# Reading a nanobody interface, one variant at a time

The target is a bacterial four helix bundle protein: MNFEHLDVWKRSVKLSCEIYKSTANLKDYGFRDQLTRSALSVPSNIAEGVCRESFKEKSRFIDIARASLGEARTQIYIGDEIGYLPKGISQVWVLETKELAAMLTSLKNRFDSA

The starting nanobody, numbered sequentially rather than by an antibody scheme: EVQLVESGGGLVQPGGSLRLSCAASGRDIDDLGMAWYRQAPGKGRELVAGITILDFTTYADSVKGRFTISRDNAKNTLYLQMNSLRPEDTAVYYCAAVEGFEPGFVIGDPDDWDYWGQGTLVTVSS

Here is the predicted structure of the unmutated complex.
């Protein structure tokens, strides 16, 4: 199980960690918990997909990870608009979620072709 | 207490390159968000580039593709590599640091940064 070598996994872990640190003092616990859960789900589903035996199951979990990125990106946009997130830095997170989604699409295509 | 000392400024021709350094003391920079700001004569300080505690980076539109922010945690030093320099890059460049991002932190607002260096002058002129 070598998902630790995947750049998409490494970067999604890093993004999740940054979001946790940047929201640790946020008093709206409902928003904090939703965003951190969505971000955490990305590397979790990447790792689970890689660990599955069949390429069909691998691809399914990569799809779930992509959906979690969409959810997280939406929550980042909202958090930025309502002043919950560090401005300018949140825009970097948005761009990262878009790049991670593209990387997961590429990974899914590899699994679908196997 | 965090102290920041910039160096590496100087006179350079248009199209040239320069690397700025910001030596930090009093705290490990791996616990800090950091940035480079600049101030041209008669203007306010403006964000040039920022780097988060986990090394996510952002750049002002005017410097994207030409400048690179980085740091060396072992040397406790922040860097700004400036390539393809233009006369409009002439300014005093400042290193800034923050201990943590509070809700509502704005990376482009100079008032939100905790620590500042003294500045180093970069002049881009023929």
């Amino acid at each position: 199980m070598n998902f630790e070598h995947l750049d998409v996994w490494k970067r999604s872990v890093k993004l999740s960690c940054e979001i946790y640190k940047s929201t640790a003092n946020l008093k709206d616990y409902g928003f904090r918990d939703q965003l951190t859960r969505s971000a955490l789900s990305v590397p979790s589903n990447i790792a689970e997909g890689v660990c599955r035996e069949s390429f069909k199951e691998k691809s399914r979990f990569i799809d779930i990870a992509r959906a979690s990125l969409g959810e997280a990106r939406t929550q980042i946009y909202i958090g930025d608009e309502i002043g919950y997130l560090p401005k300018g830095i949140s825009q970097v997170w948005v761009l990262e979620t878009k790049e991670l989604a593209a990387m997961l699409t590429s990974l899914k295509n590899r699994f679908d072709s196997a | 207490e965090v102290q920041l000392v910039e160096s590496g400024g100087g006179l350079v021709q248009p199209g040239g390159s320069l690397r700025l350094s910001c030596a930090a003391s009093g705290r490990d920079i791996d616990d800090l968000g950091m940035a480079w700001y600049r101030q041209a004569p008669g203007k306010g300080r403006e964000l040039v580039a920022g780097i988060t505690i986990l090394d996510f980076t952002t750049y002002a539109d005017s410097v994207k593709g030409r400048f690179t922010i980085s740091r060396d945690n072992a040397k406790n030093t922040l860097y700004l590599q400036m390539n393809s320099l233009r006369p409009e890059d002439t300014a005093v460049y400042y290193c800034a640091a923050v201990e943590g991002f509070e809700p509502g932190f704005v990376i482009g607002d100079p008032d939100d940064w905790d620590y500042w260096g003294q500045g180093t002058l970069v002049t881009v002129s023929s």

All structures and outcomes here are computed predictions, and none has been confirmed by experiment.

## The hydrophobic side chains of CDR2 and CDR3

F105G removes the ring of the nanobody's Phe105, which rests on target Pro86 and Ile89 while its backbone hydrogen bonds to that of Lys87. By the model, this variant is far less likely to bind than the starting design, our baseline. It has no reliable predicted placement, but glycine plausibly both strips away a hydrophobic contact and loosens CDR3.

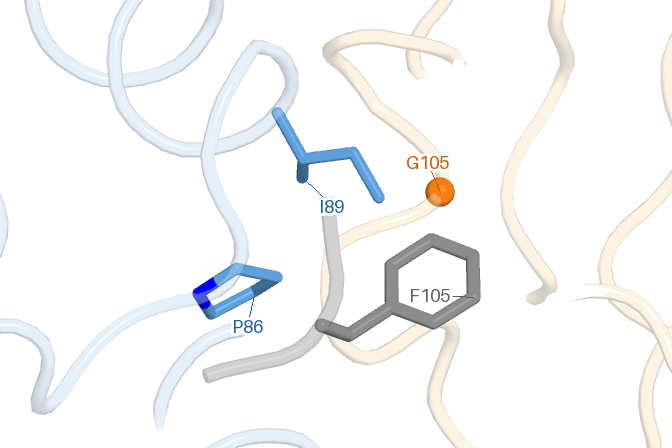
F105G laid onto the baseline pose near target Pro86 and Ile89, with the old side chain gray, the new one orange and target residues blue. These views use one predicted model apiece and draw its polar contacts as dashes; the text goes by what most predictions agree on, which may be fewer bonds.

I53F enlarges Ile53 in CDR2, which only grazes target Glu18. Binding becomes far more likely in the model, and this variant is the new baseline. Phe53 lies against target Lys21 and Ser22, probably covering helix surface that isoleucine cannot reach. Elsewhere, binder Asp31 gains a salt bridge to Lys21, and binder Glu102 meets target Asn25.

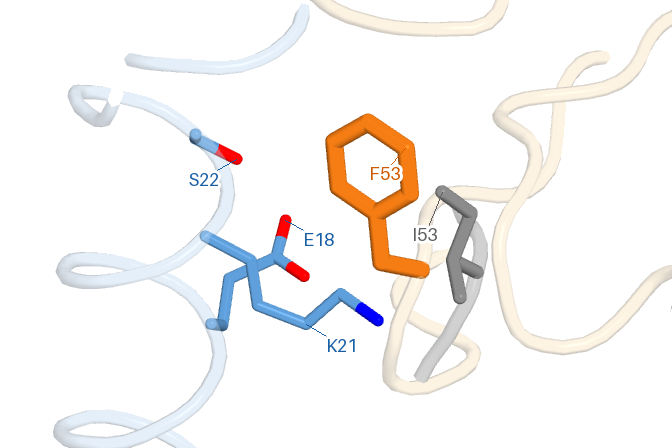
I53F beside target Glu18, Lys21 and Ser22.

F101I puts a branched side chain in place of the CDR3 ring that touches target Ser22, Pro86 and Ile89. The model finds this variant much less likely to bind. Ile101 keeps Ser22 and Pro86 and adds a backbone hydrogen bond to target Asn25, but it loses Ile89, and the binder's Asp31 salt bridge disappears. The ring's longer reach seems to matter.

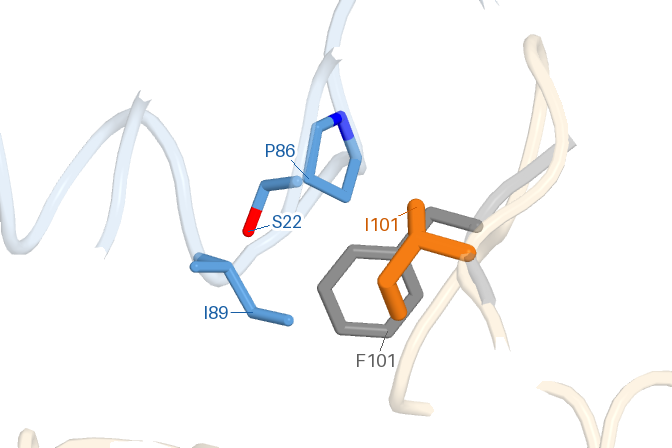
F101I with target Ser22, Pro86 and Ile89.

L54H changes a CDR2 leucine that contacts target Lys14, Cys17, Glu18 and Lys21, with backbone hydrogen bonds to Lys14 and Glu18. The variant is more likely to bind, by the model, and becomes the baseline. His54 stays against Cys17 and Glu18 and adds hydrogen bonds to the side chain and backbone of Glu18. These may outweigh the lost lysine contacts, including the salt bridge from binder Asp31.

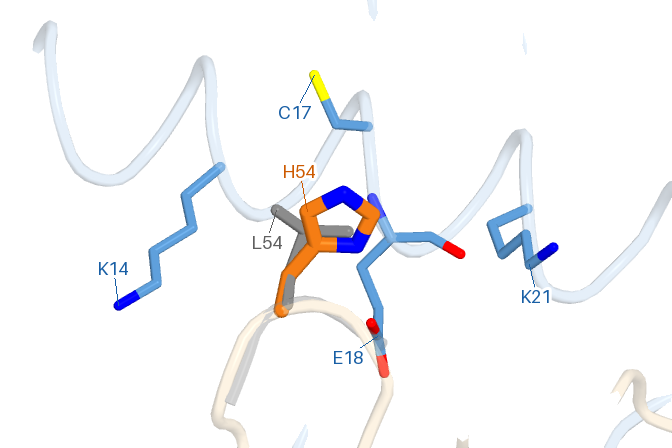
L54H among target Lys14, Cys17, Glu18 and Lys21.

## The middle of CDR3

P103S replaces the binder's Pro103, which sits against target Asn25 and Leu26. Predicted binding is far less likely, and the model cannot place the nanobody with confidence. Proline restricts its own backbone, so serine may leave the loop too free.

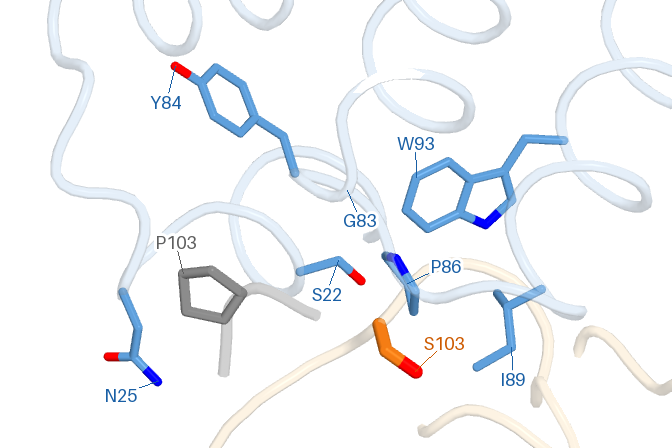
P103S laid onto the baseline pose, with target residues including Asn25, Gly83 and Pro86.

P103A offers the same Asn25 and Leu26 patch a small nonpolar residue. This variant is also far less likely to bind in the model, again without a dependable pose. Since polar and nonpolar replacements fare alike, the proline ring itself is probably what counts.

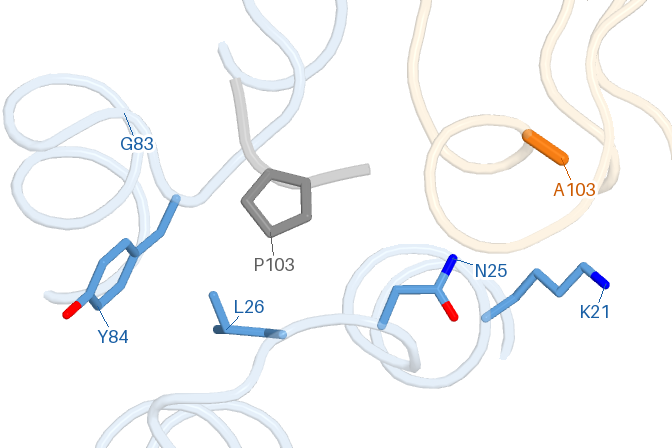
P103A laid onto the baseline pose near target Asn25, Leu26 and Gly83.

V106W swaps the binder's Val106, which leans on target Lys87, for tryptophan. The model rates binding far less likely and settles on no trustworthy arrangement. The bulky indole may not fit beside the target loop, though there are no contacts to confirm this.

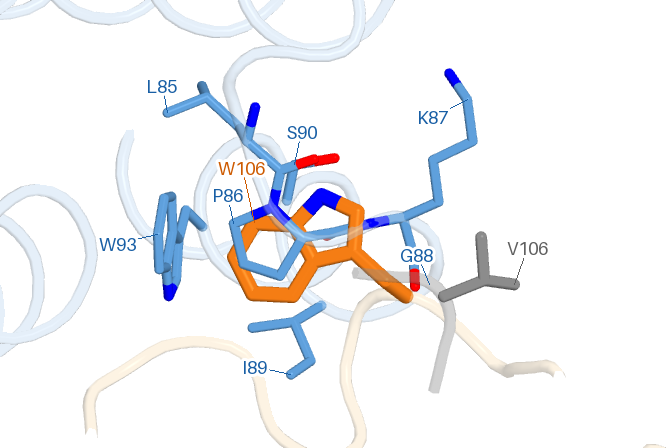
V106W laid onto the baseline pose beside target Pro86, Lys87 and Gly88.

## Around the target's Glu18 and Ile89

G33I+H54L+T58L alters CDR1 and CDR2 together. Binder Gly33 has no steady contact, His54 hydrogen bonds to target Glu18, and Thr58 brushes target Gly88 and Val92. By the model, the combination is more likely to bind, and all three substitutions enter the baseline.

Ile33 just reaches target Ile89, Leu58 settles on Gly88, and Leu54 recovers target Lys14. Elsewhere in the binder, the Asp31 salt bridge returns, Phe53 regains target Ser22 and the Phe101 backbone bonds to target Asn25, while Glu102 and Pro103 lose some packing. Added hydrophobic contact may help, but no single substitution can take the credit.

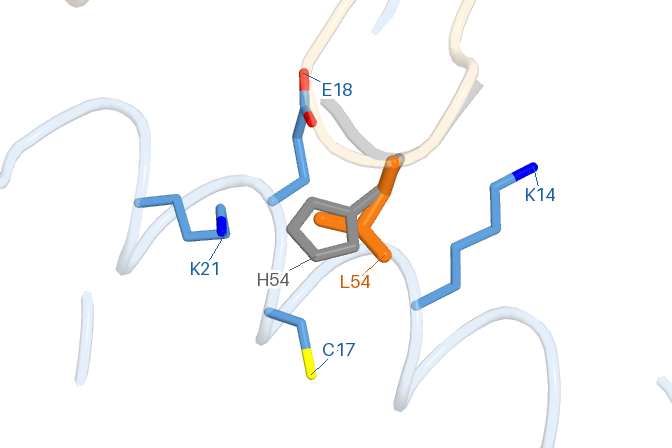
H54L with target Lys14, Cys17, Glu18 and Lys21.

I33L+E102A+P103D changes the binder's Ile33, lightly touching target Ile89; Glu102, hydrogen bonded to target Asn25; and Pro103, now skimming target Leu26 and Gly83. The result is far less likely to bind, according to the model. Leu33 meets Ile89 more fully, but Ala102 has no steady partner and Asp103 makes only glancing contacts. Binder Phe101 loses Asn25 and Ile89, and binder Ile107 loses its backbone bond to target Lys87. Given the earlier proline variants, P103D is a reasonable suspect.

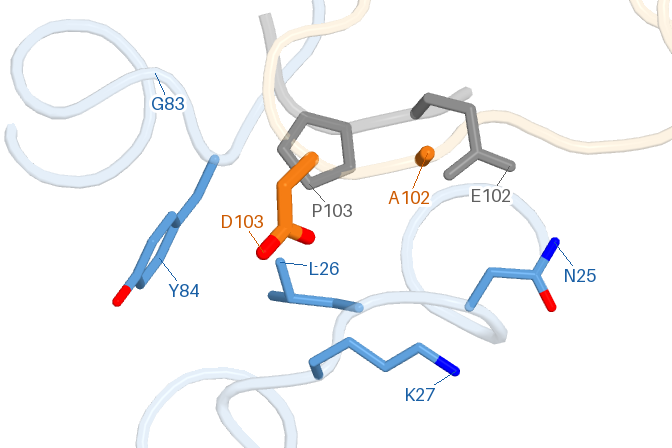
P103D and E102A near target Asn25, Leu26, Gly83 and Tyr84.

L54I+F56Y+I107F spans both sides of the site. Binder Leu54 lies along target Lys14, Cys17 and Glu18; Phe56 contacts target Lys14, Leu15, Glu18, Val92 and Glu96; and Ile107 touches target Ile89 and pairs with the Lys87 backbone. Binding is much less likely, the model predicts. Ile54 and Tyr56 actually add contacts, including a tyrosine hydrogen bond to the Leu15 backbone, whereas Phe107 loses the Lys87 pairing. That loss may outweigh the gains, though the effects cannot be separated.

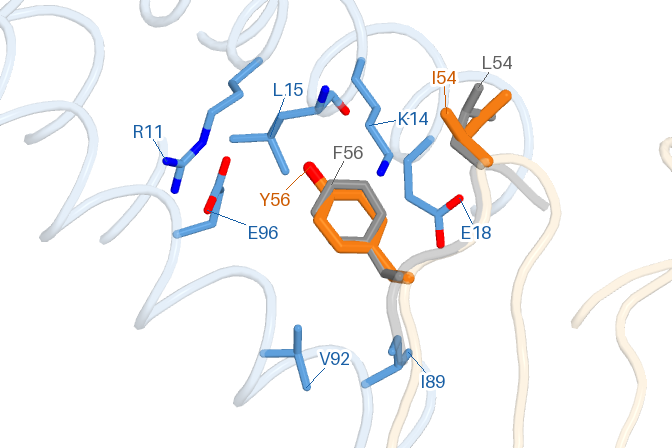
F56Y and L54I with target residues including Lys14, Leu15, Glu18 and Val92.

F56V changes only the binder's Phe56, whose ring spans from target Lys14 and Leu15 across to Val92 and Glu96. The model judges the variant far less likely to bind. Valine retains just target Glu18 and Val92, while binder Asp31 loses its salt bridge and Phe53 leaves target Ser22. A large side chain appears necessary to fill the space between these helices.

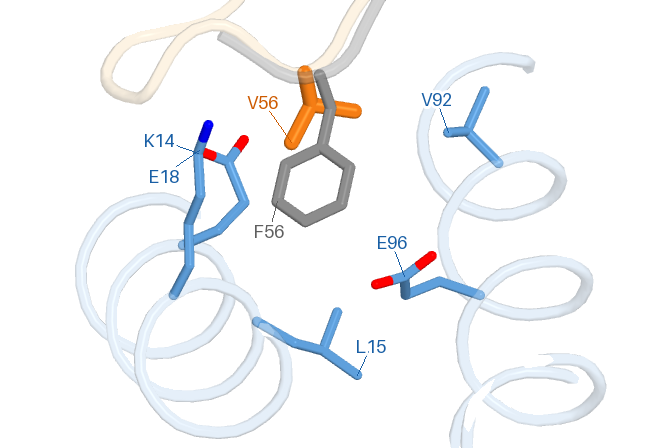
F56V among target Lys14, Leu15, Glu18, Val92 and Glu96.

## The target's Gly83 to Gly88 loop and the interface rim

V98S+E102R+F105G replaces three CDR3 residues: Val98 has no steady target contact, Glu102 bonds to target Asn25, and Phe105 covers target Pro86 and pairs with the Lys87 backbone. This variant is far less likely to bind, by the model. Neither Ser98 nor Arg102 holds a contact, Gly105 only skims the loop, and the backbone bonds from binder positions 105 and 107 to Lys87 both vanish. F105G, already harmful alone, could be enough to explain it.

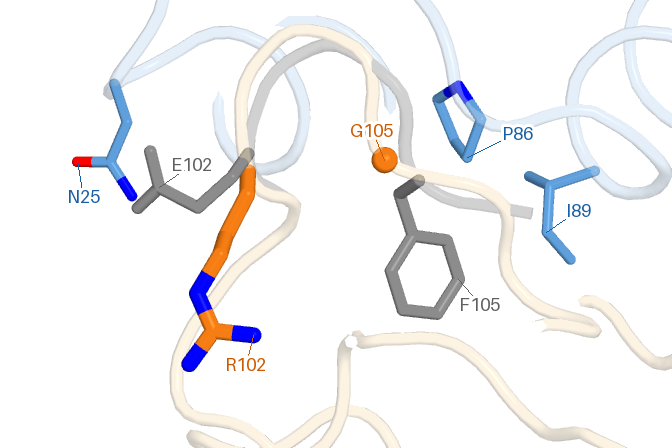
F105G and E102R with target Asn25, Pro86 and Ile89.

L58N puts a polar amide where the binder's Leu58 rests on target Gly88. The model finds it about as likely to bind, and the baseline keeps leucine. Asn58 hydrogen bonds to the Gly88 backbone, apparently a fair exchange for the nonpolar contact.

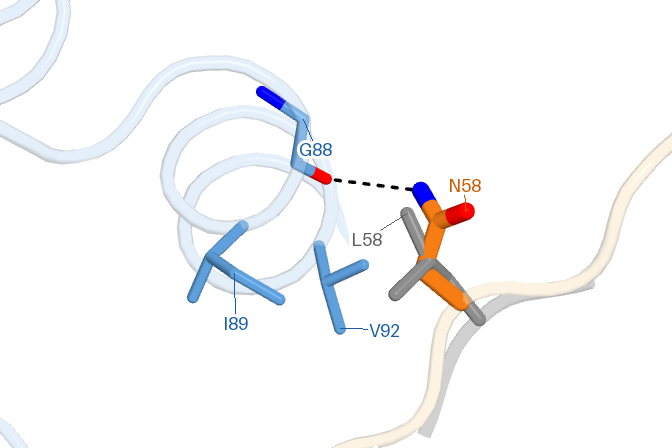
L58N beside target Gly88, Ile89 and Val92.

F53S+L58I+F105L replaces the binder's Phe53, on target Lys21 and Ser22; Leu58, on target Gly88; and Phe105, on target Pro86. Modelled binding becomes far less likely. Ile58 and Leu105 preserve their predecessors' contacts, while Ser53 trades the ring's packing for a hydrogen bond to Lys21. The binder also loses the Asp31 salt bridge and the bond from Leu54 to target Glu18. This points toward F53S without isolating it.

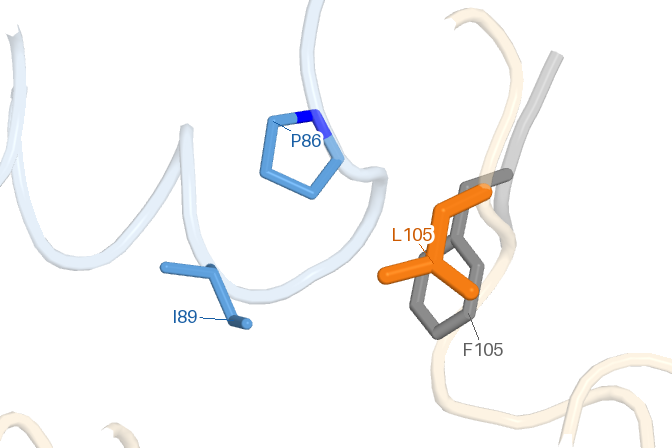
F105L next to target Pro86 and Ile89.

F101W+G104D+F105S alters the binder's Phe101, which spans target Ser22, Pro86 and Ile89; Gly104, backbone bonded to target Gly83; and Phe105, over Pro86. By the model, the variant is much less likely to bind. All three positions keep their backbone bonds, but Trp101 loses Ser22, Ser105 loses Pro86, and binder Ile107 no longer pairs with target Lys87. Backbone bonding here may need support from well-fitted side chains.

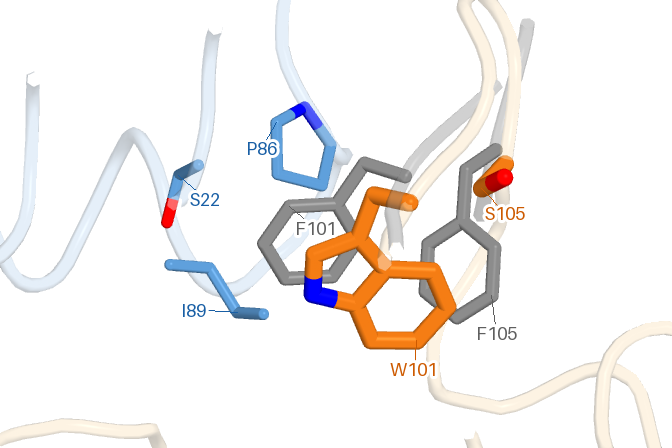
F101W and F105S with target Ser22, Pro86 and Ile89.

D30Y changes a CDR1 aspartate in marginal contact with target Lys21. The predicted likelihood of binding is essentially unchanged, so the baseline stands. Tyr30 is just as marginal, which suggests a tolerant rim position, although binder Phe101 loses its bond to target Asn25.

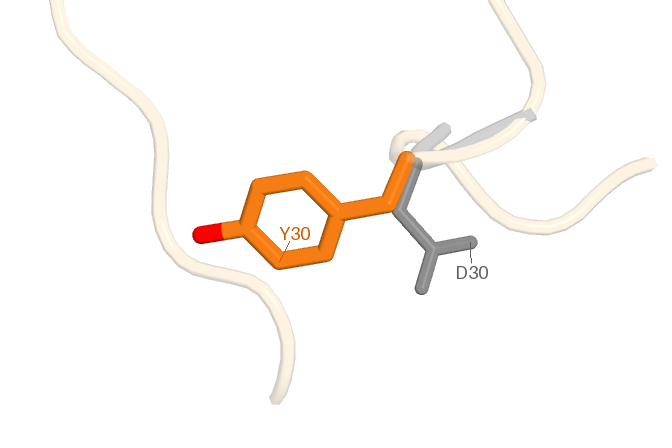
D30Y, with no target residue close enough to be drawn.

## What the target wants from a binder

The best design carries G33I+I53F+T58L and is, by the model, far more likely to bind than the start, with a confidently predicted interface.

Its sequence is: EVQLVESGGGLVQPGGSLRLSCAASGRDIDDLIMAWYRQAPGKGRELVAGITFLDFTLYADSVKGRFTISRDNAKNTLYLQMNSLRPEDTAVYYCAAVEGFEPGFVIGDPDDWDYWGQGTLVTVSS

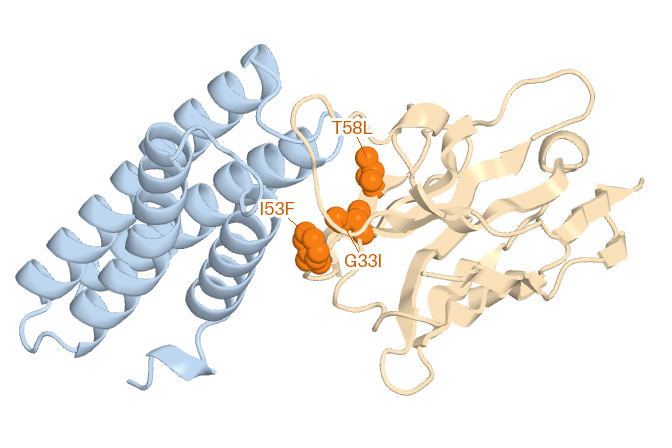
The whole final complex, with the target pale blue, the binder pale orange and the side chains that differ from the start as orange spheres.

On the target's helices, the predictions favor aromatic side chains from CDR2: Phe53 over target Lys21 and Ser22, and Phe56 between target Leu15 and Val92. Polar contacts accompany them, with binder Asp31 pairing with target Lys21, and Thr52 and the backbone at 54 bonding to target Glu18. Binder position 54 accepts leucine or histidine, 58 accepts leucine or asparagine, and 30 accepts aspartate or tyrosine.

Along the target loop, they favor a CDR3 whose backbone pairs with target Gly83 and Lys87 through binder Gly104, Phe105 and Ile107. The rings of Phe101 and Phe105 cover target Pro86, and binder Pro103 probably holds the shape. The substitutions to avoid are those that shrink the rings at 56, 101 or 105, remove the proline, or put tryptophan at 106. Extra contacts elsewhere do not rescue any variant that loses the backbone pairing with Lys87.